Engineer: What surface of the target does this binder cover?

Analyst: Mostly a helical face of a Roadblock/LC7 domain-containing protein from an Ardenticatenales bacterium, where leucines and aromatic rings lie among polar side chains. The binder is a nanobody. All the structures and binding effects here come from computation, not measurement.

Engineer: Here are the sequences, each numbered sequentially, without antibody numbering.

Target: MPTYRALPPSTSSTYKIQNLEKELRFLRQLCPTVIGSLLLSAEGLPVASDLPEPFEDEYMAARAAAMMALGERIVGELKRGELELLLINGVEGPITFVRVSDHVALAVLCQPETRIGVMLLDLAYAVSQLRLLLE

Starting nanobody: QVKLEESGGGLVQAGGSLRLSCAASGSTSSIYIMGWFRQAPGKEREFVADIRSSGGSTYYADSVKGRFTIYRDNYKNTVYLQMNSLKPEDTAVYYCNAFLSNNGKKYWGQGTQVTVSS

Backbone model:
Amino acid sequence: MPTYRALPPSTSSTYKIQNLEKELRFLRQLCPTVIGSLLLSAEGLPVASDLPEPFEDEYMAARAAAMMALGERIVGELKRGELELLLINGVEGPITFVRVSDHVALAVLCQPETRIGVMLLDLAYAVSQLRLLLE
Amino acid sequence: QVKLEESGGGLVQAGGSLRLSCAASGSTSSIYIMGWFRQAPGKEREFVADIRSSGGSTYYADSVKGRFTIYRDNYKNTVYLQMNSLKPEDTAVYYCNAFLSNNGKKYWGQGTQVTVSS
Repeated sequence: MPTYRALPPSTSSTYKIQNLEKELRFLRQLCPTVIGSLLLSAEGLPVASDLPEPFEDEYMAARAAAMMALGERIVGELKRGELELLLINGVEGPITFVRVSDHVALAVLCQPETRIGVMLLDLAYAVSQLRLLLE
Repeated sequence: QVKLEESGGGLVQAGGSLRLSCAASGSTSSIYIMGWFRQAPGKEREFVADIRSSGGSTYYADSVKGRFTIYRDNYKNTVYLQMNSLKPEDTAVYYCNAFLSNNGKKYWGQGTQVTVSS
């Protein structure tokens, strides 16, 4: 058997979004210091959300896309390849933007006590799960 | 590289129980998380449960919580899914998977059929 198996096509956009939102909730369970997360398009539109109030999906998606676009330009200009991840560490915790595919990114908001190394492994796992659903 | 071999699937009556097994071989020291997905005909693949290799933390889909238990053998390379109080809705092919920390890749078993009759 192959080590990787293709997924069947999604049956509807509503069911696909519900499954993506379930995966975002699983990320919060997997990594308990995650406050919430948002899946967004490269154009800065929300795709799926697990953000608590007072965070707004549209605002976060637009800001995440802008930051990722700038990061892509910087890594390209400095010949560092493609942007994989951008981490902004604020005093109330990190916010991480990570590429999931050419068209989709994940924004993750974490508490200040987050062990960043462990969080990054958990995000890599979450990205692997999300890629399966987006195929 | 990791190879995963599932076993334990079959036909069972509603309310019954099955235990699935997934044995990993190869470069198993890098396995970070092992788990189970399932897929019924005409439906999207659904997360079932996973378990961390270190510490043994577990997570379950809401649809199986309280009925299914994922656990690891003391040998570390085999993961089990104990499925109790089975329902016809649990009918699916169940796939074992392993996520490796060293390369960020997910490896899959061949799948094992579980059929729950009413």

Each step edits the parent sequence, meaning the best nanobody so far, and is compared with it. Step one is R52K with Y59F. R52 forms a salt bridge with target D122 and a hydrogen bond to the backbone of target L30. Y59 rests on target Q29 and L30 and bonds to their backbone. Do these edits make the association less stable?

Analyst: No, predicted stability is about the same, so the parent stays. K52 keeps both of arginine's interactions and also touches L30. F59 keeps the packing without the hydrogen bonds, suggesting the tyrosine hydroxyl is dispensable.

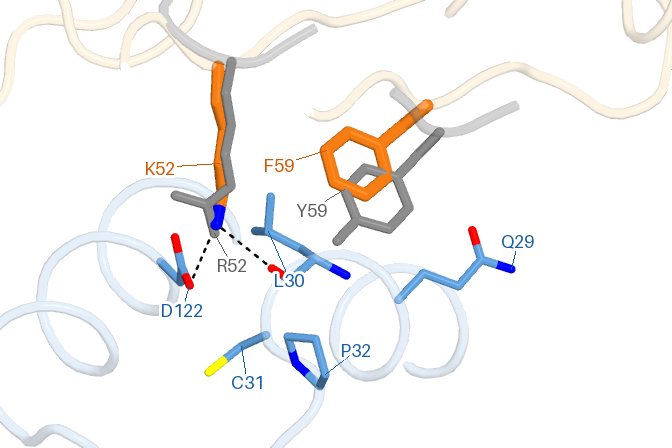
R52K and Y59F near target Q29, L30 and D122, with old side chains gray, new ones orange and target residues blue. The close-ups each come from a single predicted structure, whose polar contacts are dashed; only those that persist from model to model count as bonds in the text.

Engineer: Next come Y32V and S101M. In CDR1, Y32 lies against target L121 and hydrogen-bonds to target D122, while S101 in CDR3 only grazes L121. What are they likely to do to binding?

Analyst: Likely diminish it greatly. No reliable bound arrangement emerges. Valine lacks tyrosine's reach and hydroxyl, but the methionine could also be responsible.

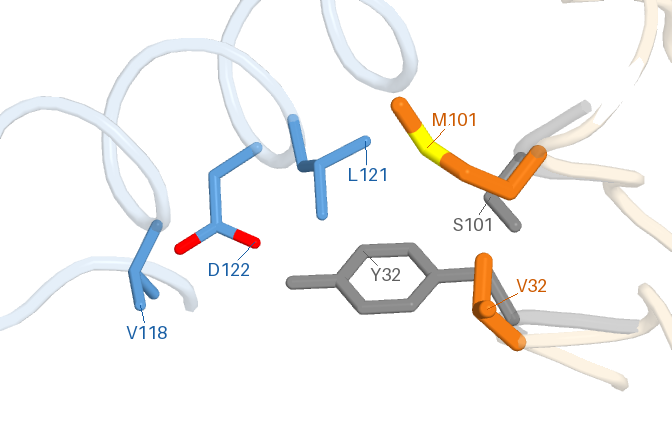
Y32V and S101M overlaid on the parent's pose, near target V118, L121 and D122.

Engineer: What is the expected effect of Y32E with Y59N? They replace the tyrosines at target L121 and D122 and at target Q29 and L30.

Analyst: They are expected to diminish binding sharply, and the nanobody's placement becomes uncertain. Two rings leave leucine surfaces at once, and glutamate may repel D122.

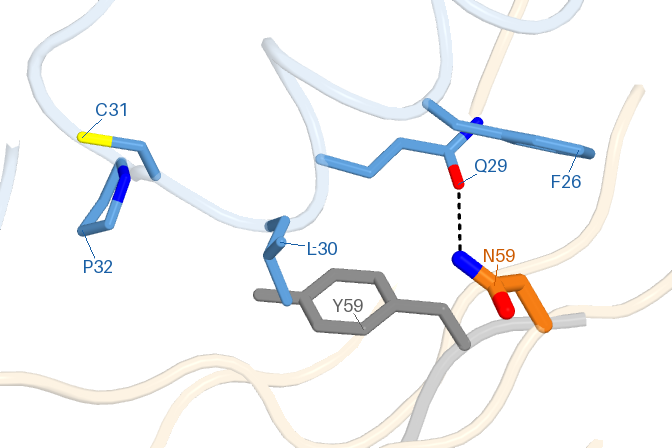
Y59N near target F26, Q29 and L30.

Engineer: Does S101N with Y107Q compromise recognition? S101 brushes target L121, and Y107, also in CDR3, has no consistent contact.

Analyst: Yes, predicted recognition is badly compromised, with no dependable complex. The parent's contacts don't explain this, though the edits might disturb the loop's shape.

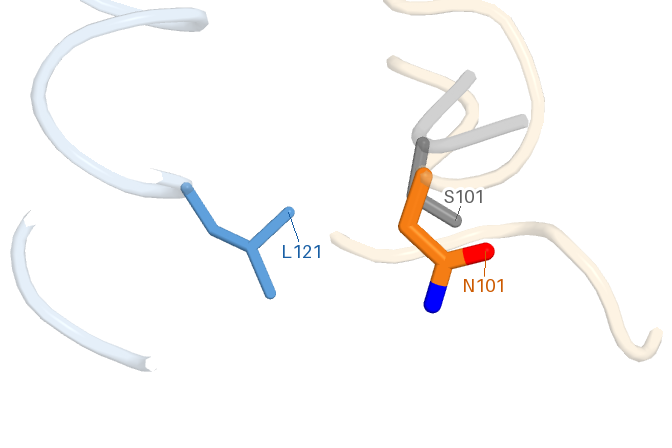
S101N near target L121.

Engineer: Should I prioritize R52T with Y59I? Both sit in CDR2, where R52 pairs with target D122 and Y59 covers target Q29 and L30.

Analyst: No, predicted binding falls steeply, and the docking is unresolved. Threonine is uncharged and cannot keep the salt bridge, a plausible cause, although neither edit is isolated.

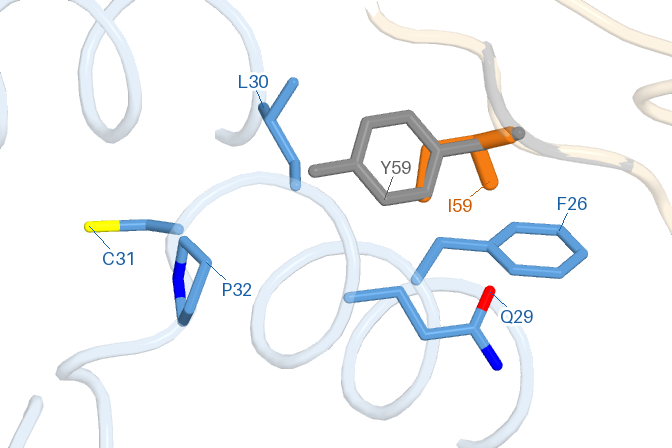
Y59I overlaid on the parent's pose, near target F26, Q29 and L30.

Engineer: Now Y32F and F99L. Y32 bonds to target D122, and F99 in CDR3 spans target A124, Y125 and S128. Is the association less stable?

Analyst: Yes, it is predicted to be far less stable, with no trustworthy placement. One edit removes a hydrogen-bonding hydroxyl and the other a broad ring, and either loss could matter.

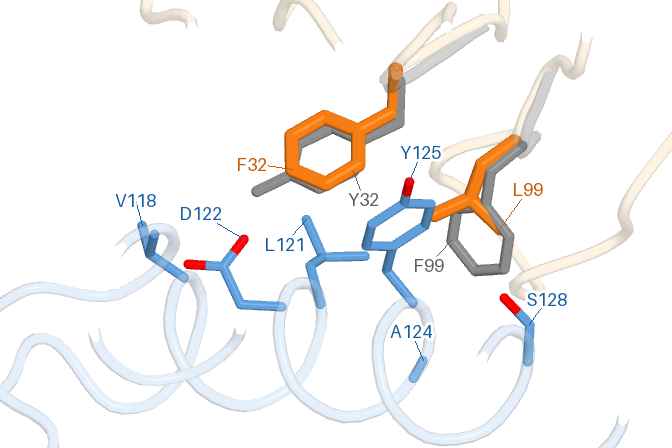
Y32F and F99L overlaid on the parent's pose, near target L121, D122, A124, Y125 and S128.

Engineer: What is Y59L alone likely to do, given tyrosine's packing and backbone bonds at target Q29 and L30?

Analyst: Likely enhance binding, and it enters the parent sequence. L59 gives up the hydrogen bonds and settles against target F26 and Q29. The binder's D50, which bonds to target Y125, now also presses against it. A branched, nonpolar side chain seems to fit this patch better than a ring.

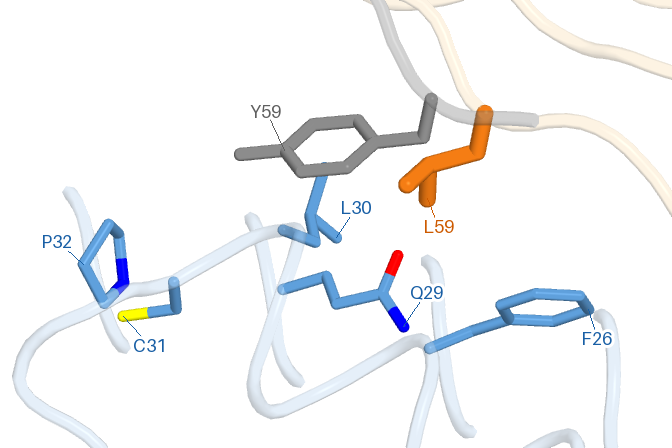
Y59L near target F26, Q29 and L30.

Engineer: What should I expect from I33L with F99R? I33 in CDR1 touches target L30 and Y125, and F99 covers target A124, Y125 and S128.

Analyst: Much weaker predicted binding, without a credible bound structure. Arginine puts a charge where a ring lay, while leucine shifts the branching of the other side chain against Y125. Either may spoil the fit.

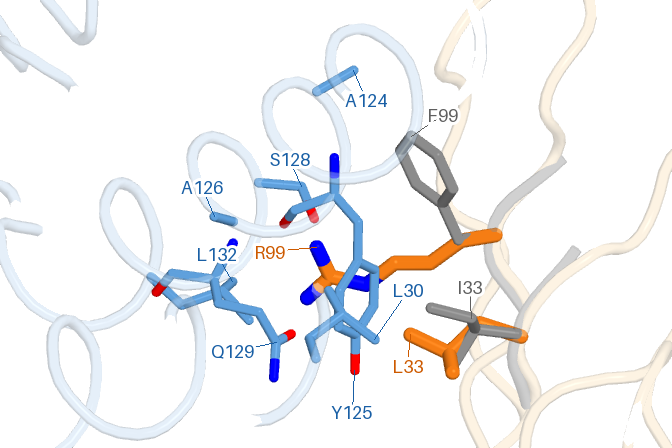
I33L and F99R overlaid on the parent's pose, near target L30, A124, Y125 and S128.

Engineer: Does T28V with K106R compromise recognition? T28 in CDR1 has no lasting contact. K106 in CDR3 lies along target S128 and L132 and hydrogen-bonds to target Q129.

Analyst: No, predicted recognition improves, and both edits carry forward. R106 bonds to both S128 and Q129 while still touching L132, though the binder's F37 loses Q129. Arginine's extra hydrogen-bond donors are the likelier reason, since V28 makes no regular contact, but the edits aren't separated.

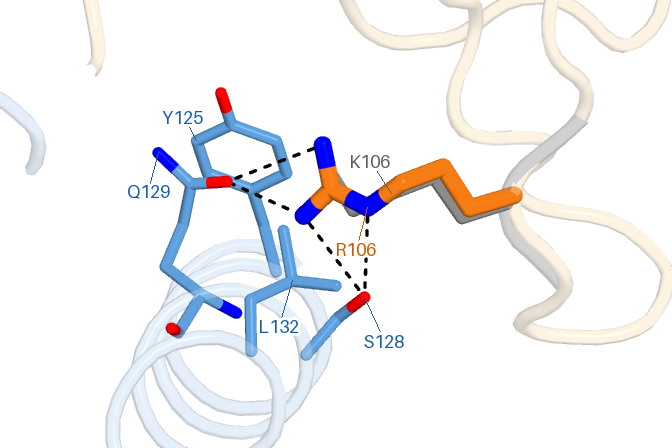
K106R near target S128, Q129 and L132.

Engineer: Should I prioritize L59A with S101N? In this parent, L59 touches target F26, Q29 and L30, and S101 skims target L121.

Analyst: No, predicted binding falls a long way. A59 retains F26 and Q29 but loses L30, which the binder's D50 and S57 now touch, and N101 meets L121. Alanine may underfill the patch, but S101N also featured in step four's decline.

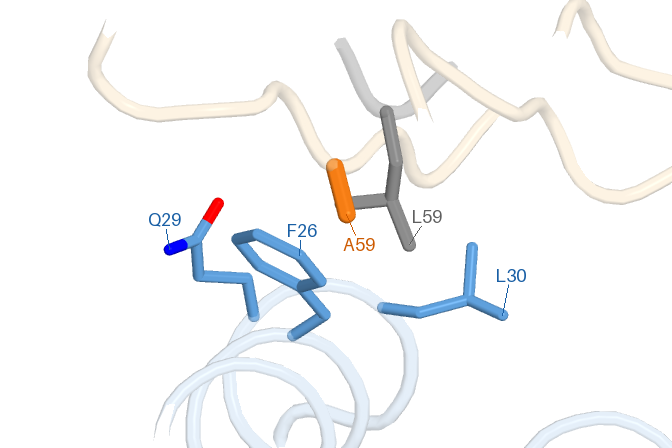
L59A near target F26, Q29 and L30.

Engineer: Does L59P, at that same patch of target F26, Q29 and L30, destabilize the association?

Analyst: Yes, modelled stability drops sharply. Proline touches all three, the binder's F37 regains target Q129, and its S57 bonds to the backbone of Q29, so contacts don't explain the drop. Proline lacks a backbone NH and may strain the nanobody's strand.

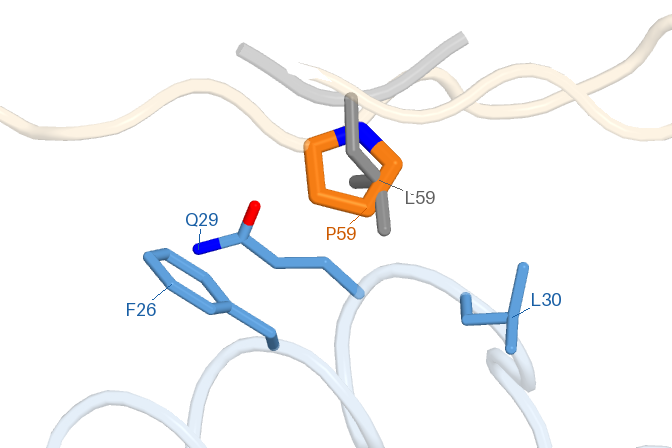
L59P near target F26, Q29 and L30.

Engineer: What are L59I and G104L likely to do? L59 occupies that patch, and G104 in CDR3 makes no persistent contact.

Analyst: Likely enhance binding, and both join the parent sequence. I59 keeps the same partners, L104 reaches target A124, and the binder's S101 now rests against target L121. Added nonpolar coverage may explain the gain, though neither edit is tested alone. Isoleucine's fit here also points to R52T as the trouble in step five.

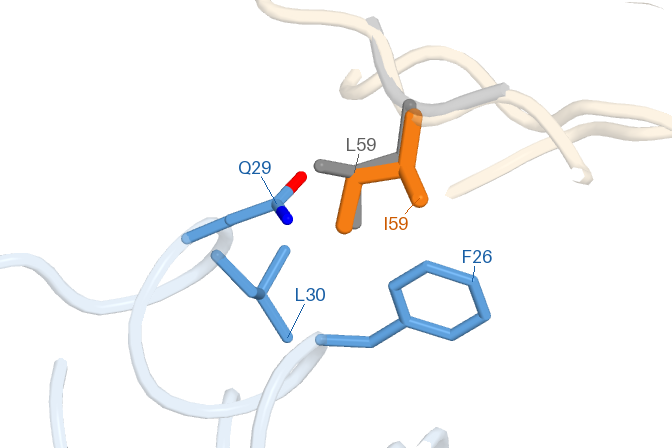
L59I near target F26, Q29 and L30.

Engineer: What is the expected effect of I33Q with R106K? I33 contacts target L30 and Y125, while R106 bonds to target S128 and Q129 and touches target L132.

Analyst: They are expected to diminish binding greatly. Q33 keeps only Y125, and the binder's R52 loses its bond to L30's backbone. K106 retains arginine's partners, and the framework picks up contacts with Q129 and L132. That makes the polar glutamine beside L30 the likelier cause.

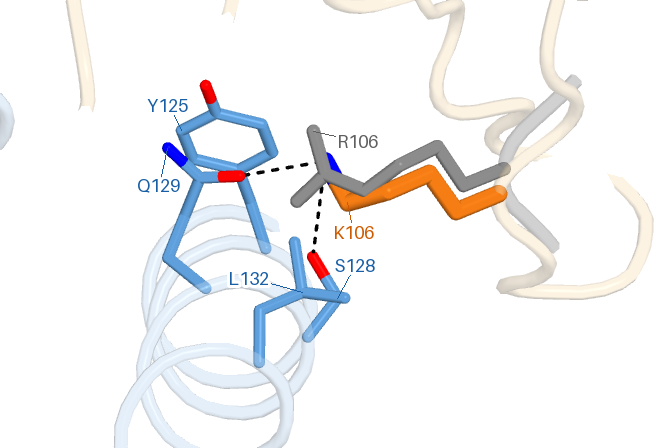
R106K near target S128, Q129 and L132.

Engineer: Does Y32L with R52T compromise recognition? Both old residues engage target D122, with Y32 also on target L121 and R52 on the backbone of target L30.

Analyst: Yes, severely in the prediction, which finds no convincing complex. Neither replacement can reproduce the old bond to D122, so that carboxylate may be left without partners.

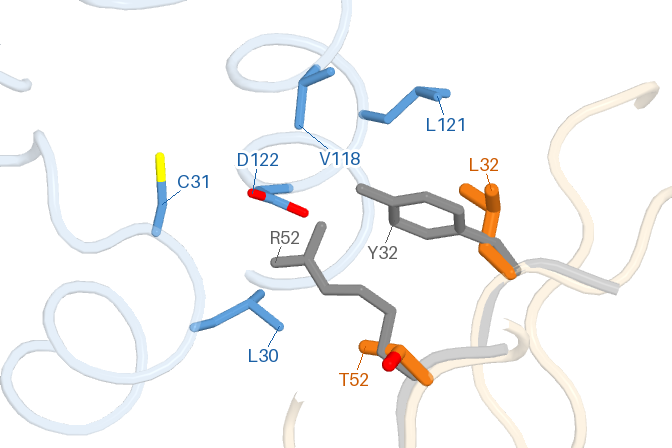
Y32L and R52T overlaid on the parent's pose, near target L30, L121 and D122.

Engineer: Should I prioritize S57K with I59L? S57 in CDR2 has no stable contact, and I59 covers target F26, Q29 and L30.

Analyst: No particular reason; predicted binding is essentially unchanged, and the parent stays. K57 bonds to Q29's backbone, L59 touches F26 and Q29, and the binder's R52 and F37 add packing on L30 and target Q129, respectively. Leucine and isoleucine look interchangeable, hinting that G104L drove step twelve's gain.

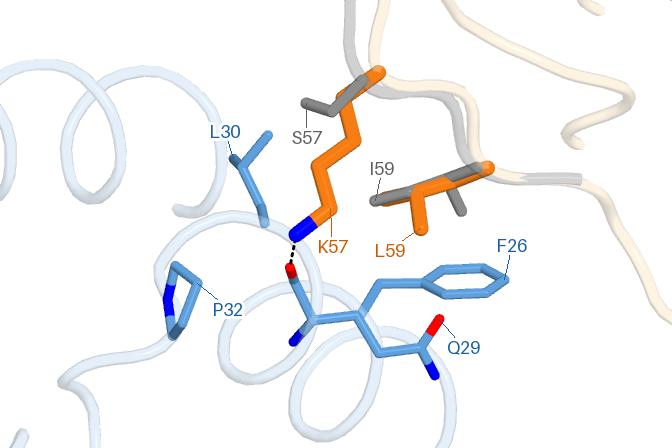
S57K and I59L near target F26, Q29 and L30.

Engineer: Does R52K with F99L make the association less stable? R52 links target L30 and D122, and F99 spans target A124, Y125 and S128.

Analyst: Yes, computed stability falls considerably. K52 preserves the salt bridge and backbone bond, but L99 reaches only Y125. The binder's R106 loses target L132, while its F37 gains target Q129. Since R52K was tolerated in step one, the lost ring is the main suspect.

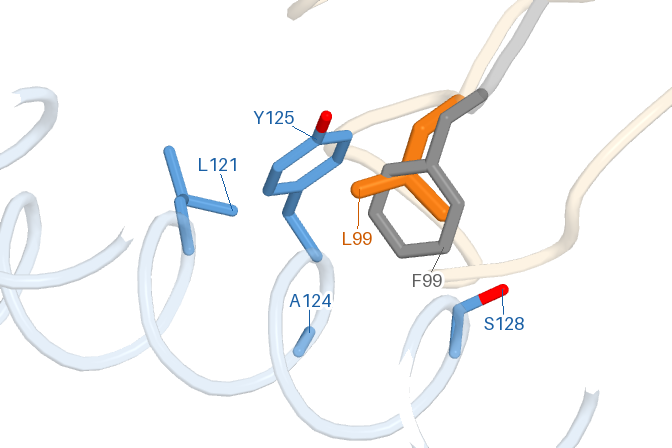
F99L near target A124, Y125 and S128.

Engineer: What are Y32D and L104G likely to do? Y32 meets target L121 and D122, and L104 touches target A124.

Analyst: Likely diminish binding substantially. Neither new residue holds a contact. Aspartate may be repelled by D122, and glycine has no side chain to cover A124.

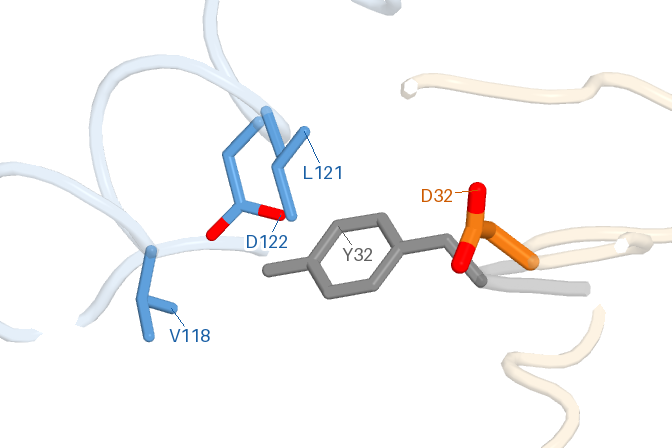
Y32D near target V118, L121 and D122.

Engineer: Which design comes out best overall?

Analyst: The one from step twelve, carrying T28V, Y59I, G104L and K106R. It is predicted to bind far better than the start, with a confidently modelled interface.

Final nanobody: QVKLEESGGGLVQAGGSLRLSCAASGSVSSIYIMGWFRQAPGKEREFVADIRSSGGSTIYADSVKGRFTIYRDNYKNTVYLQMNSLKPEDTAVYYCNAFLSNNLKRYWGQGTQVTVSS

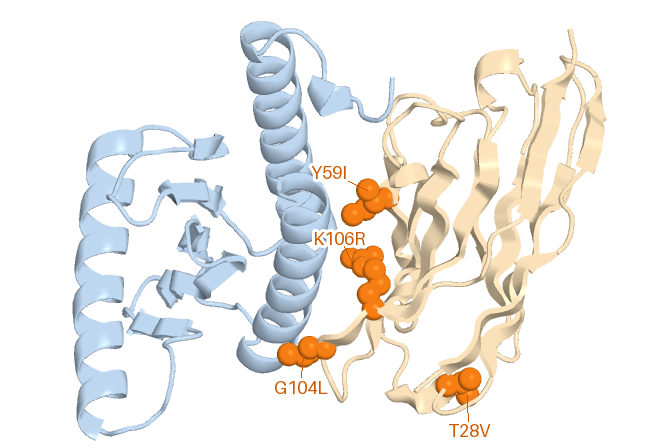
The whole final complex, with the target pale blue, the binder pale orange and the side chains that differ from the start as orange spheres.

Engineer: So what does this target want from a binder?

Analyst: The predictions favor nonpolar cover over its helices, with polar partners at particular sites. Target D122 pairs with the binder's Y32, whose ring also covers target L121, and with a long, positive side chain at binder position 52. Target Y125 is surrounded by the binder's I33, D50 and aromatic F99. The patch at target F26, Q29 and L30 suits leucine or isoleucine at binder position 59, with framework F47 also on F26. In CDR3, the favored design places leucine at 104 against target A124 and arginine at 106 against target S128 and Q129, while framework F37 and W108 cover target L132.

The predictions disfavor proline at binder position 59. On weaker evidence, because these edits came in pairs, they also argue against replacing the binder's Y32, I33, F99 or S101, putting acidic residues near target D122, losing the positive charge at binder position 52, or shrinking position 59 to alanine.